# An antibody Fv against dynein light chain

The starting design is an antibody Fv that lays its CDR-H3 loop along a strand of the target, dynein light chain. The structures and binding effects described here are predictions from modelled interfaces, and none has been measured.

Target sequence: MAAYNKAVIKSVDLSDVMQQDAVDVAKEAVSRNVIERDIATYIKAEFDLKYSHTWHCVAGQNHGNYFTYEARHFIHFMLGHLSLLLFKAG

Starting design: VH: EVQLVESGGGLVQPGGSLRLSCAASGFSLYFQAMHWVRQAPGKGLEWVASIRRRSGRTSYADSVKGRFTISADTSKNTAYLQMNSLRAEDTAVYYCARELTVFDVEGRIIISLLYWGQGTLVTVSS VL: DIQMTQSPSSLSASVGDRVTITCRASQSIISSVAWYQQKPGKAPKLLIYSTDDLESGVPSRFSGSRSGTDFTLTISSLQPEDFATYYCQQGYSYPPLTFGQGTKVEIK

A model of the two together, with the target as the first chain:
């Protein structure tokens, strides 16, 4: 059921295709995993594979000040009540 | 926190031009789609234009195509609406607004307008 | 373009009443309706997005629902601060975004 939540975009610096992929991969991640760390690991792994490394993903409830001004490929979104931050460092 | 402040409204004659500004604070407009919506006195809301800042992609209502141009200057964190060939029916309060994007359970895109400025009045009359 | 037909155009109700405002879309717009509240001299304020999601800080007495192409805003117990004009907006068939013509709610 968590995989069938709406995704609410909070902030994004990705192409439209990558934004859609992030949402789709996150839905798959929550369908396979319960623990937030495993969800984040799944999303990172899929993005590293599809878009080349190095991606990072944080899953939880409070991300406010995590990424720096140098992170230019990112998306922050809610999938249901789960907060997801996905970004490419470097 | 998040604020949008419109400016540049005023009285202008038919056929004239005016440029509206929307200064954003509390977020970078580079990462958000911005919209202009207008409301004629005593009337409802009418969508006017949007810009998707990353791509620079713009869209316009049929009523303003060819006369209005939306743009953004990310270094000033400000969106603009250039209005040319103004007509009496363009008289309205003009609001800028920041998009809220939702992907539904099937991945379809749904757009609403989360943050609004206080508006700036444009009056087109002789 | 999608036409959003909003009804009623105005209503009067007492504090504590349940108030229902409807919008009908001219074709399928999925669950894409947003509802806005506008007080005189002020900008619209988002209440509900994607048909039934309550925006942060909006009182729980506001709710939204859908039946086919009919969309409803409900205020479960009207309060004095709820007198305003309410607009629906479809957000799926874009451009353009389209709004209903508004419903003015007056307190008796």
């Amino acid at each position: 059921m968590a995989a069938y939540n709406k995704a609410v975009i909070k902030s994004v610096d990705l192409s439209d295709v990558m934004q859609q992929d992030a949402v789709d991969v996150a839905k798959e991640a929550v369908s396979r995993n319960v623990i937030e760390r495993d969800i984040a690991t799944y999303i990172k792994a899929e993005f590293d594979l599809k878009y080349s490394h190095t991606w990072h993903c944080v899953a939880g409830q409070n991300h406010g000040n995590y990424f720096t001004y140098e992170a230019r490929h990112f998306i922050h979104f809610m999938l249901g009540h789960l907060s997801l931050l996905l970004f490419k460092a470097g | 926190e998040v604020q949008l402040v419109e400016s540049g409204g005023g009285l202008v004659q038919p056929g004239g031009s005016l440029r509206l500004s929307c200064a954003a604070s509390g977020f970078s407009l580079y990462f958000q789609a911005m919209h202009w919506v207008r409301q004629a006195p005593g009337k409802g809301l009418e969508w006017v234009a949007s810009i998707r800042r990353r791509s620079g992609r713009t869209s316009y209502a049929d009523s303003v195509k060819g006369r209005f141009t939306i743009s953004a200057d990310t270094s000033k964190n400000t969106a603009y609406l250039q209005m040319n060939s103004l007509r009496a029916e363009d008289t309205a309060v003009y609001y800028c607004a920041r998009e809220l994007t939702v992907f539904d359970v099937e991945g379809r895109i749904i757009i609403s307008l989360l943050y609004w400025g206080q508006g700036t009045l444009v009056t087109v009359s002789s | 373009d999608i036409q959003m037909t909003q009804s009623p155009s105005s209503l009067s109700a007492s504090v504590g009443d349940r108030v229902t405002i409807t919008c009908r879309a001219s074709q399928s717009i999925i669950s894409s309706v947003a509802w806005y509240q506008q007080k005189p001299g002020k900008a619209p304020k988002l209440l509900i997005y994607s048909t039934d999601d309550l925006e942060s800080g909006v009182p729980s007495r506001f709710s939204g629902s859908r039946s086919g192409t009919d969309f409803t805003l409900t205020i479960s117990s009207l309060q004095p601060e709820d007198f305003a004009t309410y607009y629906c907006q479809q957000g799926y068939s874009y451009p353009p975004l389209t709004f209903g013509q508004g419903t003015k709610v007056e307190i008796k």

Numbering is sequential along each chain, and "heavy" and "light" below always denote the antibody's chains.

In CDR-H3, heavy Thr101 and Phe103 form backbone hydrogen bonds with target Ile9 and Ala7. Between them, heavy Val102 rests against target Lys6 and Val8. On one side, CDR-H1 and CDR-H2 cover target Val12, Asp13 and Asp16. On the other, light Ser50, Asp52 and Asp53 surround target Lys6.

## The surface around target Asp13 and Asp16

In the heavy R52K variant, the predicted interaction with the target is preserved. Arg52 in CDR-H2 only grazes target Asp16, whereas lysine forms a salt bridge with it. The pairing brings no clear benefit, perhaps because both side chains already offer a positive charge. The starting design remains the running best.

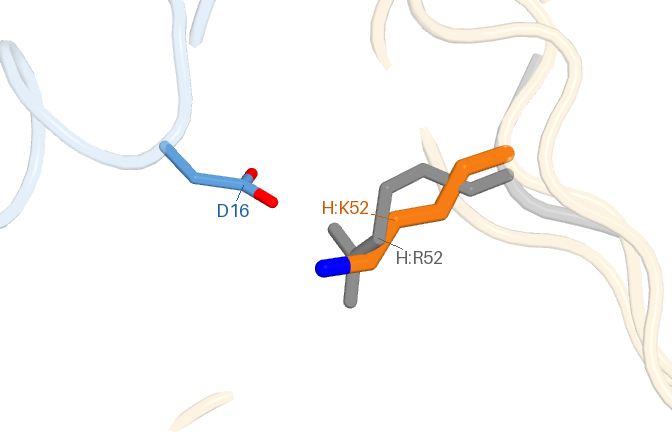
Heavy R52K beside target Asp16, with the old side chain in gray, the new one in orange and the target in blue. The close-ups each come from a single predicted structure, whose polar contacts are dashed; the discussion ignores those that don't recur across predictions.

Adding heavy F31Q and light S31E together should make binding tighter. Heavy Phe31 in CDR-H1 lies against target Val12, Asp13 and Phe74, and glutamine keeps the Val12 and Phe74 contacts. In CDR-L1, light Ser31 has no steady partner, while glutamate just reaches target Lys6. Elsewhere, heavy Arg57 loses its salt bridge to target Asp16, and heavy Arg54 comes close to the like-charged target Arg72.

A polar side chain beside Asp13 and an acid near Lys6 are both plausible advantages, but their effects cannot be separated. Both mutations are carried forward.

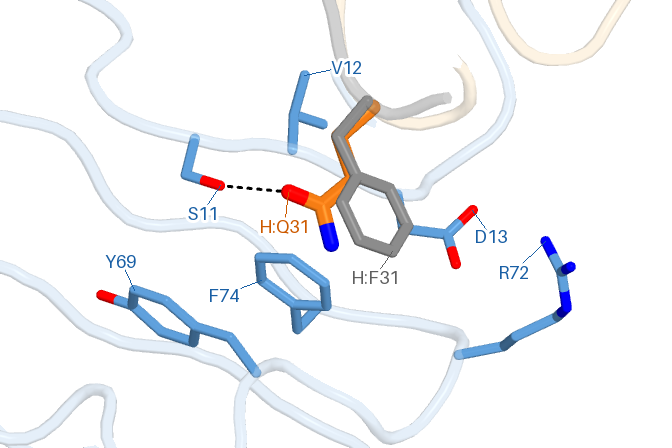
Heavy F31Q with target Ser11, Val12, Asp13, Tyr69, Arg72 and Phe74.

The heavy Y30R variant is predicted to bind the target better. Tyr30 in CDR-H1 touches target Asp13 and Arg72. Arginine still lies against Asp13 and adds a salt bridge to it. It also sits near the positive charge of Arg72, although heavy Arg54 no longer does. The new charge pair probably outweighs any repulsion, and this variant becomes the running best.

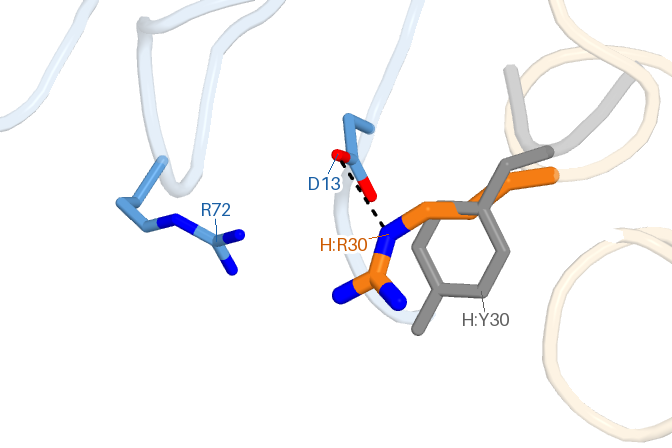
Heavy Y30R with target Asp13 and Arg72.

## Target Lys6 and the adjoining strand

Introducing light S50L greatly decreases the predicted affinity. Ser50 in CDR-L2 nestles against target Lys6 and hydrogen-bonds to it through both backbone and side chain. Leucine keeps only the packing, and the salt bridge from light Asp52 to Lys6 also disappears. A larger side chain without a hydroxyl seems to disturb the polar arrangement around the lysine, so serine stays.

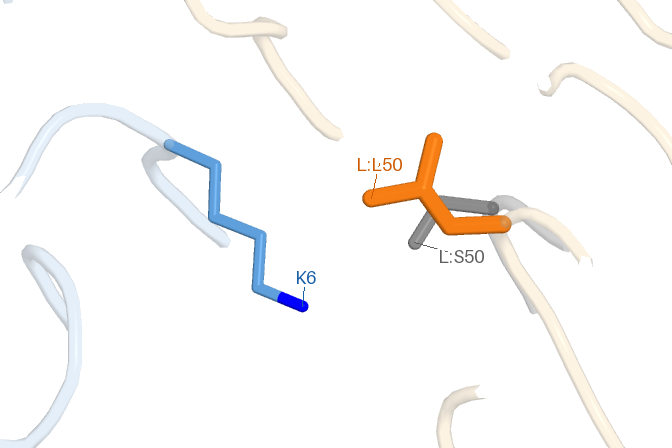
Light S50L with target Lys6.

With heavy T101I, predicted binding holds steady. Threonine and isoleucine both pair with the backbone of target Ile9 and pack against that residue. Heavy Arg30 gains contact with target Arg72, while light Ser50 loses its packing on Lys6. Both side chains at 101 are β-branched and suit an extended strand, which may explain why they are interchangeable. Threonine is retained.

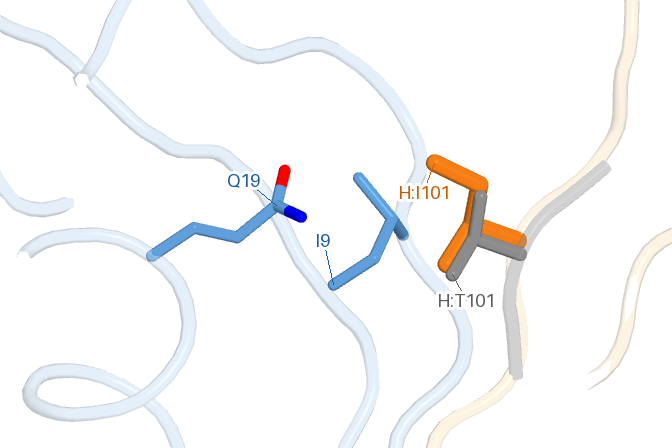
Heavy T101I with target Ile9 and Gln19.

The heavy V102N variant shows a large loss of predicted affinity. Valine fits against target Lys6 and Val8, whereas asparagine only brushes Ala7 and Val8. Light Ser50 also loses a hydrogen bond to Lys6. New contacts, from heavy Phe103 to target Ala7 and from the heavy Gly107 backbone to target Gln20, do not compensate. This site appears to need a nonpolar side chain, and the mutation is discarded.

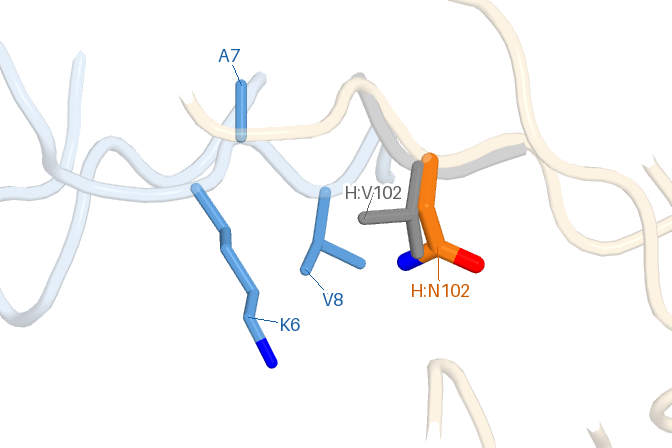
Heavy V102N with target Lys6, Ala7 and Val8.

In the variant combining heavy F103A and light S50T, the predicted interaction is greatly weakened. No reliable bound arrangement emerges, so the new contacts cannot be described. In the running best, the Phe103 ring lies between target Ile9 on the strand and Gln19, Gln20 and Val23 on a helix. Alanine could not fill that space, and threonine might crowd the Lys6 site. Either mutation or both could be responsible, and neither is kept.

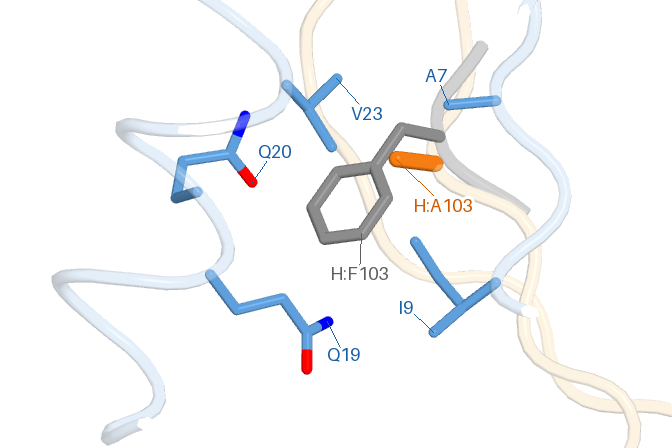
Heavy F103A with target Ala7, Ile9, Gln19, Gln20 and Val23.

## The loops flanking the strand

Adding heavy Q32H should strengthen binding. Gln32 in CDR-H1 hydrogen-bonds to the backbone of target Lys10, while histidine instead packs against target Ser11. Heavy Gln31 trades a hydrogen bond with Ser11 for one with the target Tyr69 backbone. Heavy Arg54 now bonds to the backbone of target Leu14, and heavy Arg30 rests against target Arg72. The benefit may therefore come from a better fit of the neighboring residues as well as from the ring itself. This variant becomes the running best.

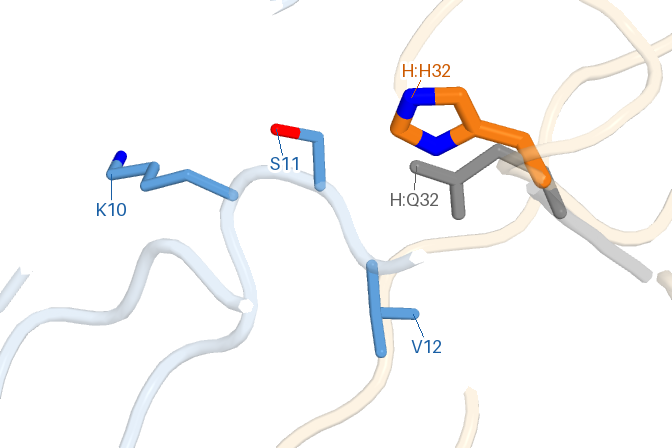
Heavy Q32H with target Lys10, Ser11 and Val12.

The light D52G variant is expected to bind about as well as the running best. Glycine gives up the aspartate's salt bridge to target Lys6, and light Tyr49 loses contact with target Val8. Heavy Arg52, meanwhile, gains a salt bridge to target Asp16. The lost bridge seems dispensable, possibly because light Ser50 and Asp53 still hold the lysine. With no gain, Asp52 stays.

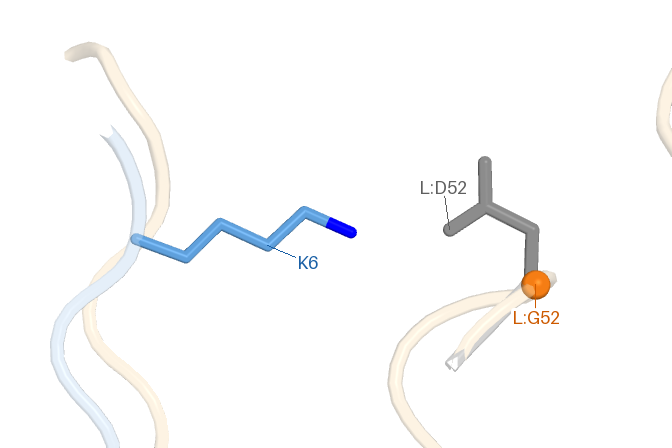
Light D52G with target Lys6.

Introducing heavy G107S leaves the predicted affinity essentially unchanged. Gly107 in CDR-H3 makes only glancing contact with target Gln20 and Lys27. Serine hydrogen-bonds to Gln20 through its backbone and also bonds to target Asp24 and Lys27. Such bonds may do little more than replace bonds to water, and the mutation is not adopted.

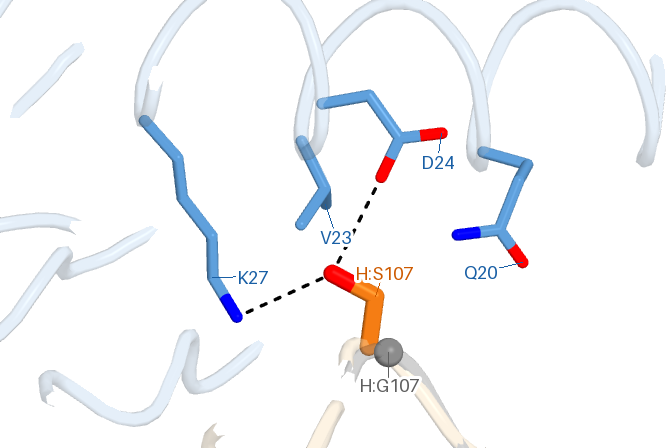
Heavy G107S with target Gln20, Val23, Asp24 and Lys27.

For heavy A33S, predicted binding stays level. Neither side chain at this CDR-H1 position makes steady contact with the target, so the added hydroxyl finds no partner there. Heavy Arg52 gains the bridge to target Asp16, while heavy Arg54 loses its bond to the target Leu14 backbone. Alanine is retained.

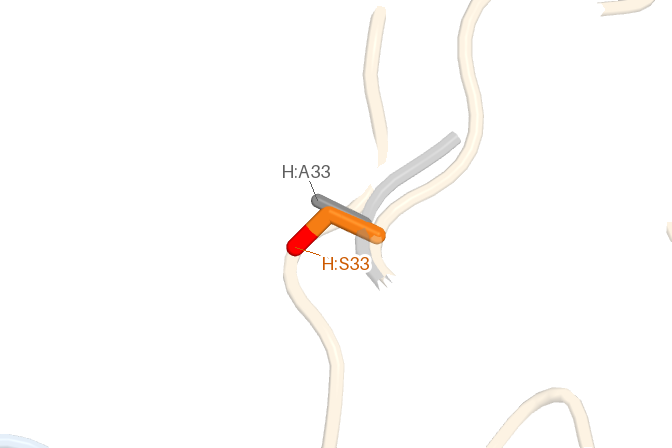
Heavy A33S, with no target residue near enough to be drawn.

The light S32G variant shows about the same predicted affinity. Neither serine nor glycine at this CDR-L1 position engages the target. Salt bridges appear from light Glu31 to target Lys6 and from heavy Arg52 to target Asp16, yet they bring no clear improvement. The running best stands.

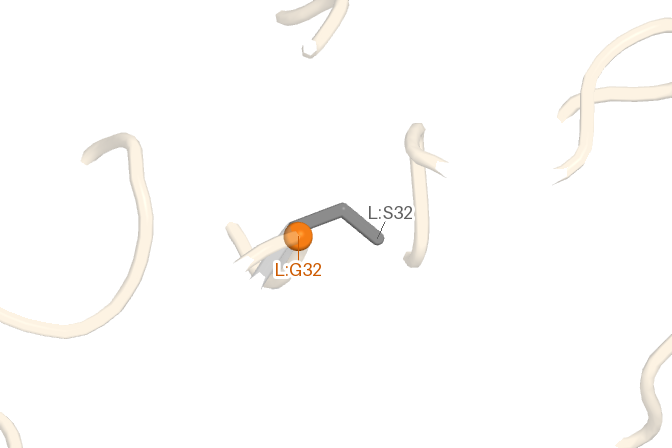
Light S32G, with no target residue within drawing range.

In the light Y92F variant, the modelled interaction is preserved. Neither ring at this CDR-L3 position has a steady target contact, so the hydroxyl probably contributes little. The bridge from heavy Arg52 to target Asp16 appears again, and heavy Gln31 loses its bond to the target Tyr69 backbone. Tyrosine stays.

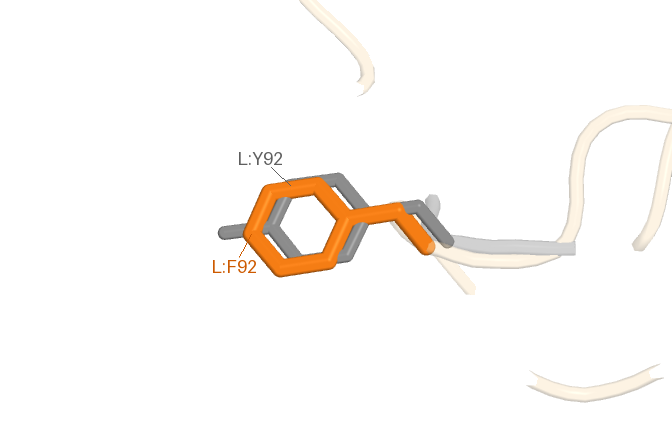
Light Y92F, with no target residue close enough to show.

Adding heavy I109P should make little difference to binding. Ile109 in CDR-H3 has no steady target contact, and proline only skims target Gln20. Heavy Arg52, Arg54 and Gly107 gain polar contacts with target Asp16, Asp13 and Gln20, respectively. Packing is lost between heavy Arg30 and target Arg72, and between light Tyr49 and target Val8. The loop seems to tolerate proline without benefiting from it, so isoleucine remains.

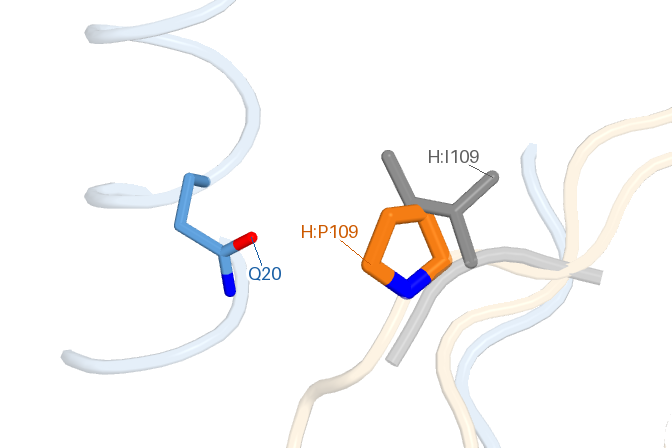
Heavy I109P with target Gln20.

## CDR-L2 at target Lys6

The variant combining light S50H and light D52N is predicted to bind the target far worse. Histidine touches target Lys6 but lacks the serine's hydrogen bonds, and asparagine loses the aspartate's salt bridge. Light Tyr49 also loses contact with target Val8, while heavy Arg52 gains its bridge to target Asp16.

Because D52G is tolerated and S50L is not, the bulkier residue at 50 is the likelier cause, although this variant does not isolate it. Neither mutation is kept.

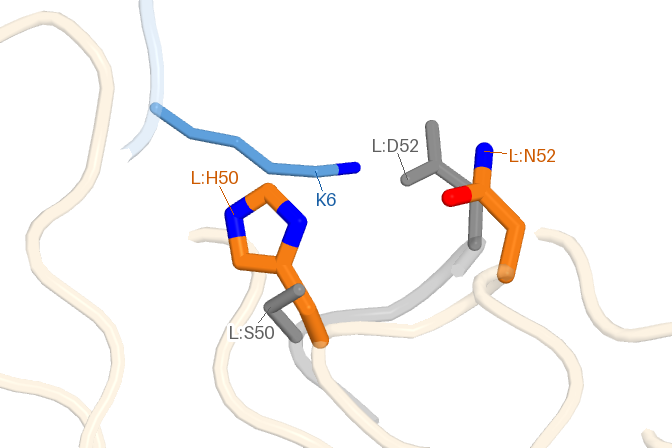
Light S50H and D52N with target Lys6.

## The complete interface

The best design overall carries heavy Y30R, F31Q and Q32H with light S31E. It is predicted to bind far better than the starting design, and its interface is modelled with confidence.

Final design: VH: EVQLVESGGGLVQPGGSLRLSCAASGFSLRQHAMHWVRQAPGKGLEWVASIRRRSGRTSYADSVKGRFTISADTSKNTAYLQMNSLRAEDTAVYYCARELTVFDVEGRIIISLLYWGQGTLVTVSS VL: DIQMTQSPSSLSASVGDRVTITCRASQSIIESVAWYQQKPGKAPKLLIYSTDDLESGVPSRFSGSRSGTDFTLTISSLQPEDFATYYCQQGYSYPPLTFGQGTKVEIK

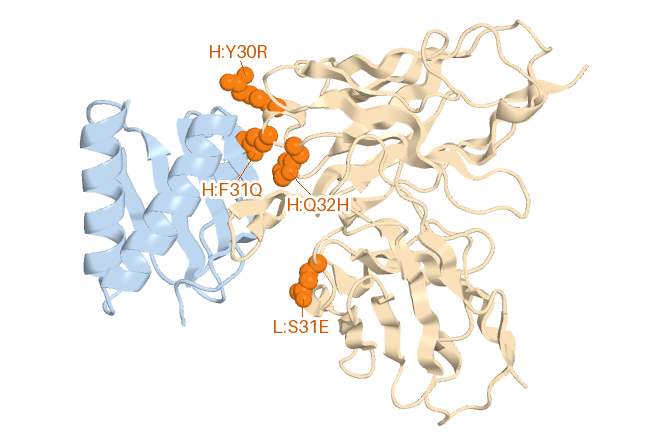
The whole final complex, with the target in pale blue, the binder in pale orange and side chains that differ from the start as orange spheres.

Along the target strand, the predictions favor backbone pairing with Ala7 and Ile9. Heavy 101 accepts threonine or isoleucine, while heavy 102 prefers nonpolar valine to asparagine. Heavy Phe103 fills the space between strand and helix and is prudent to keep, although it is never changed alone.

At target Lys6, the predictions favor a small hydrogen-bonding serine at light 50, and bulky replacements are best avoided. Acidic residues surround the lysine, but light Asp52 alone appears expendable.

Around target Asp13 and Asp16, they favor positive charge: arginine at heavy 30 joins heavy Arg53 and Arg54, which form salt bridges with Asp16 and Asp13, respectively. Histidine at heavy 32 suits target Ser11, and heavy Gln31 and light Glu31 are favored as a pair. Extra polar contacts at the margins, and changes to residues that do not reach the target, bring no clear predicted gain.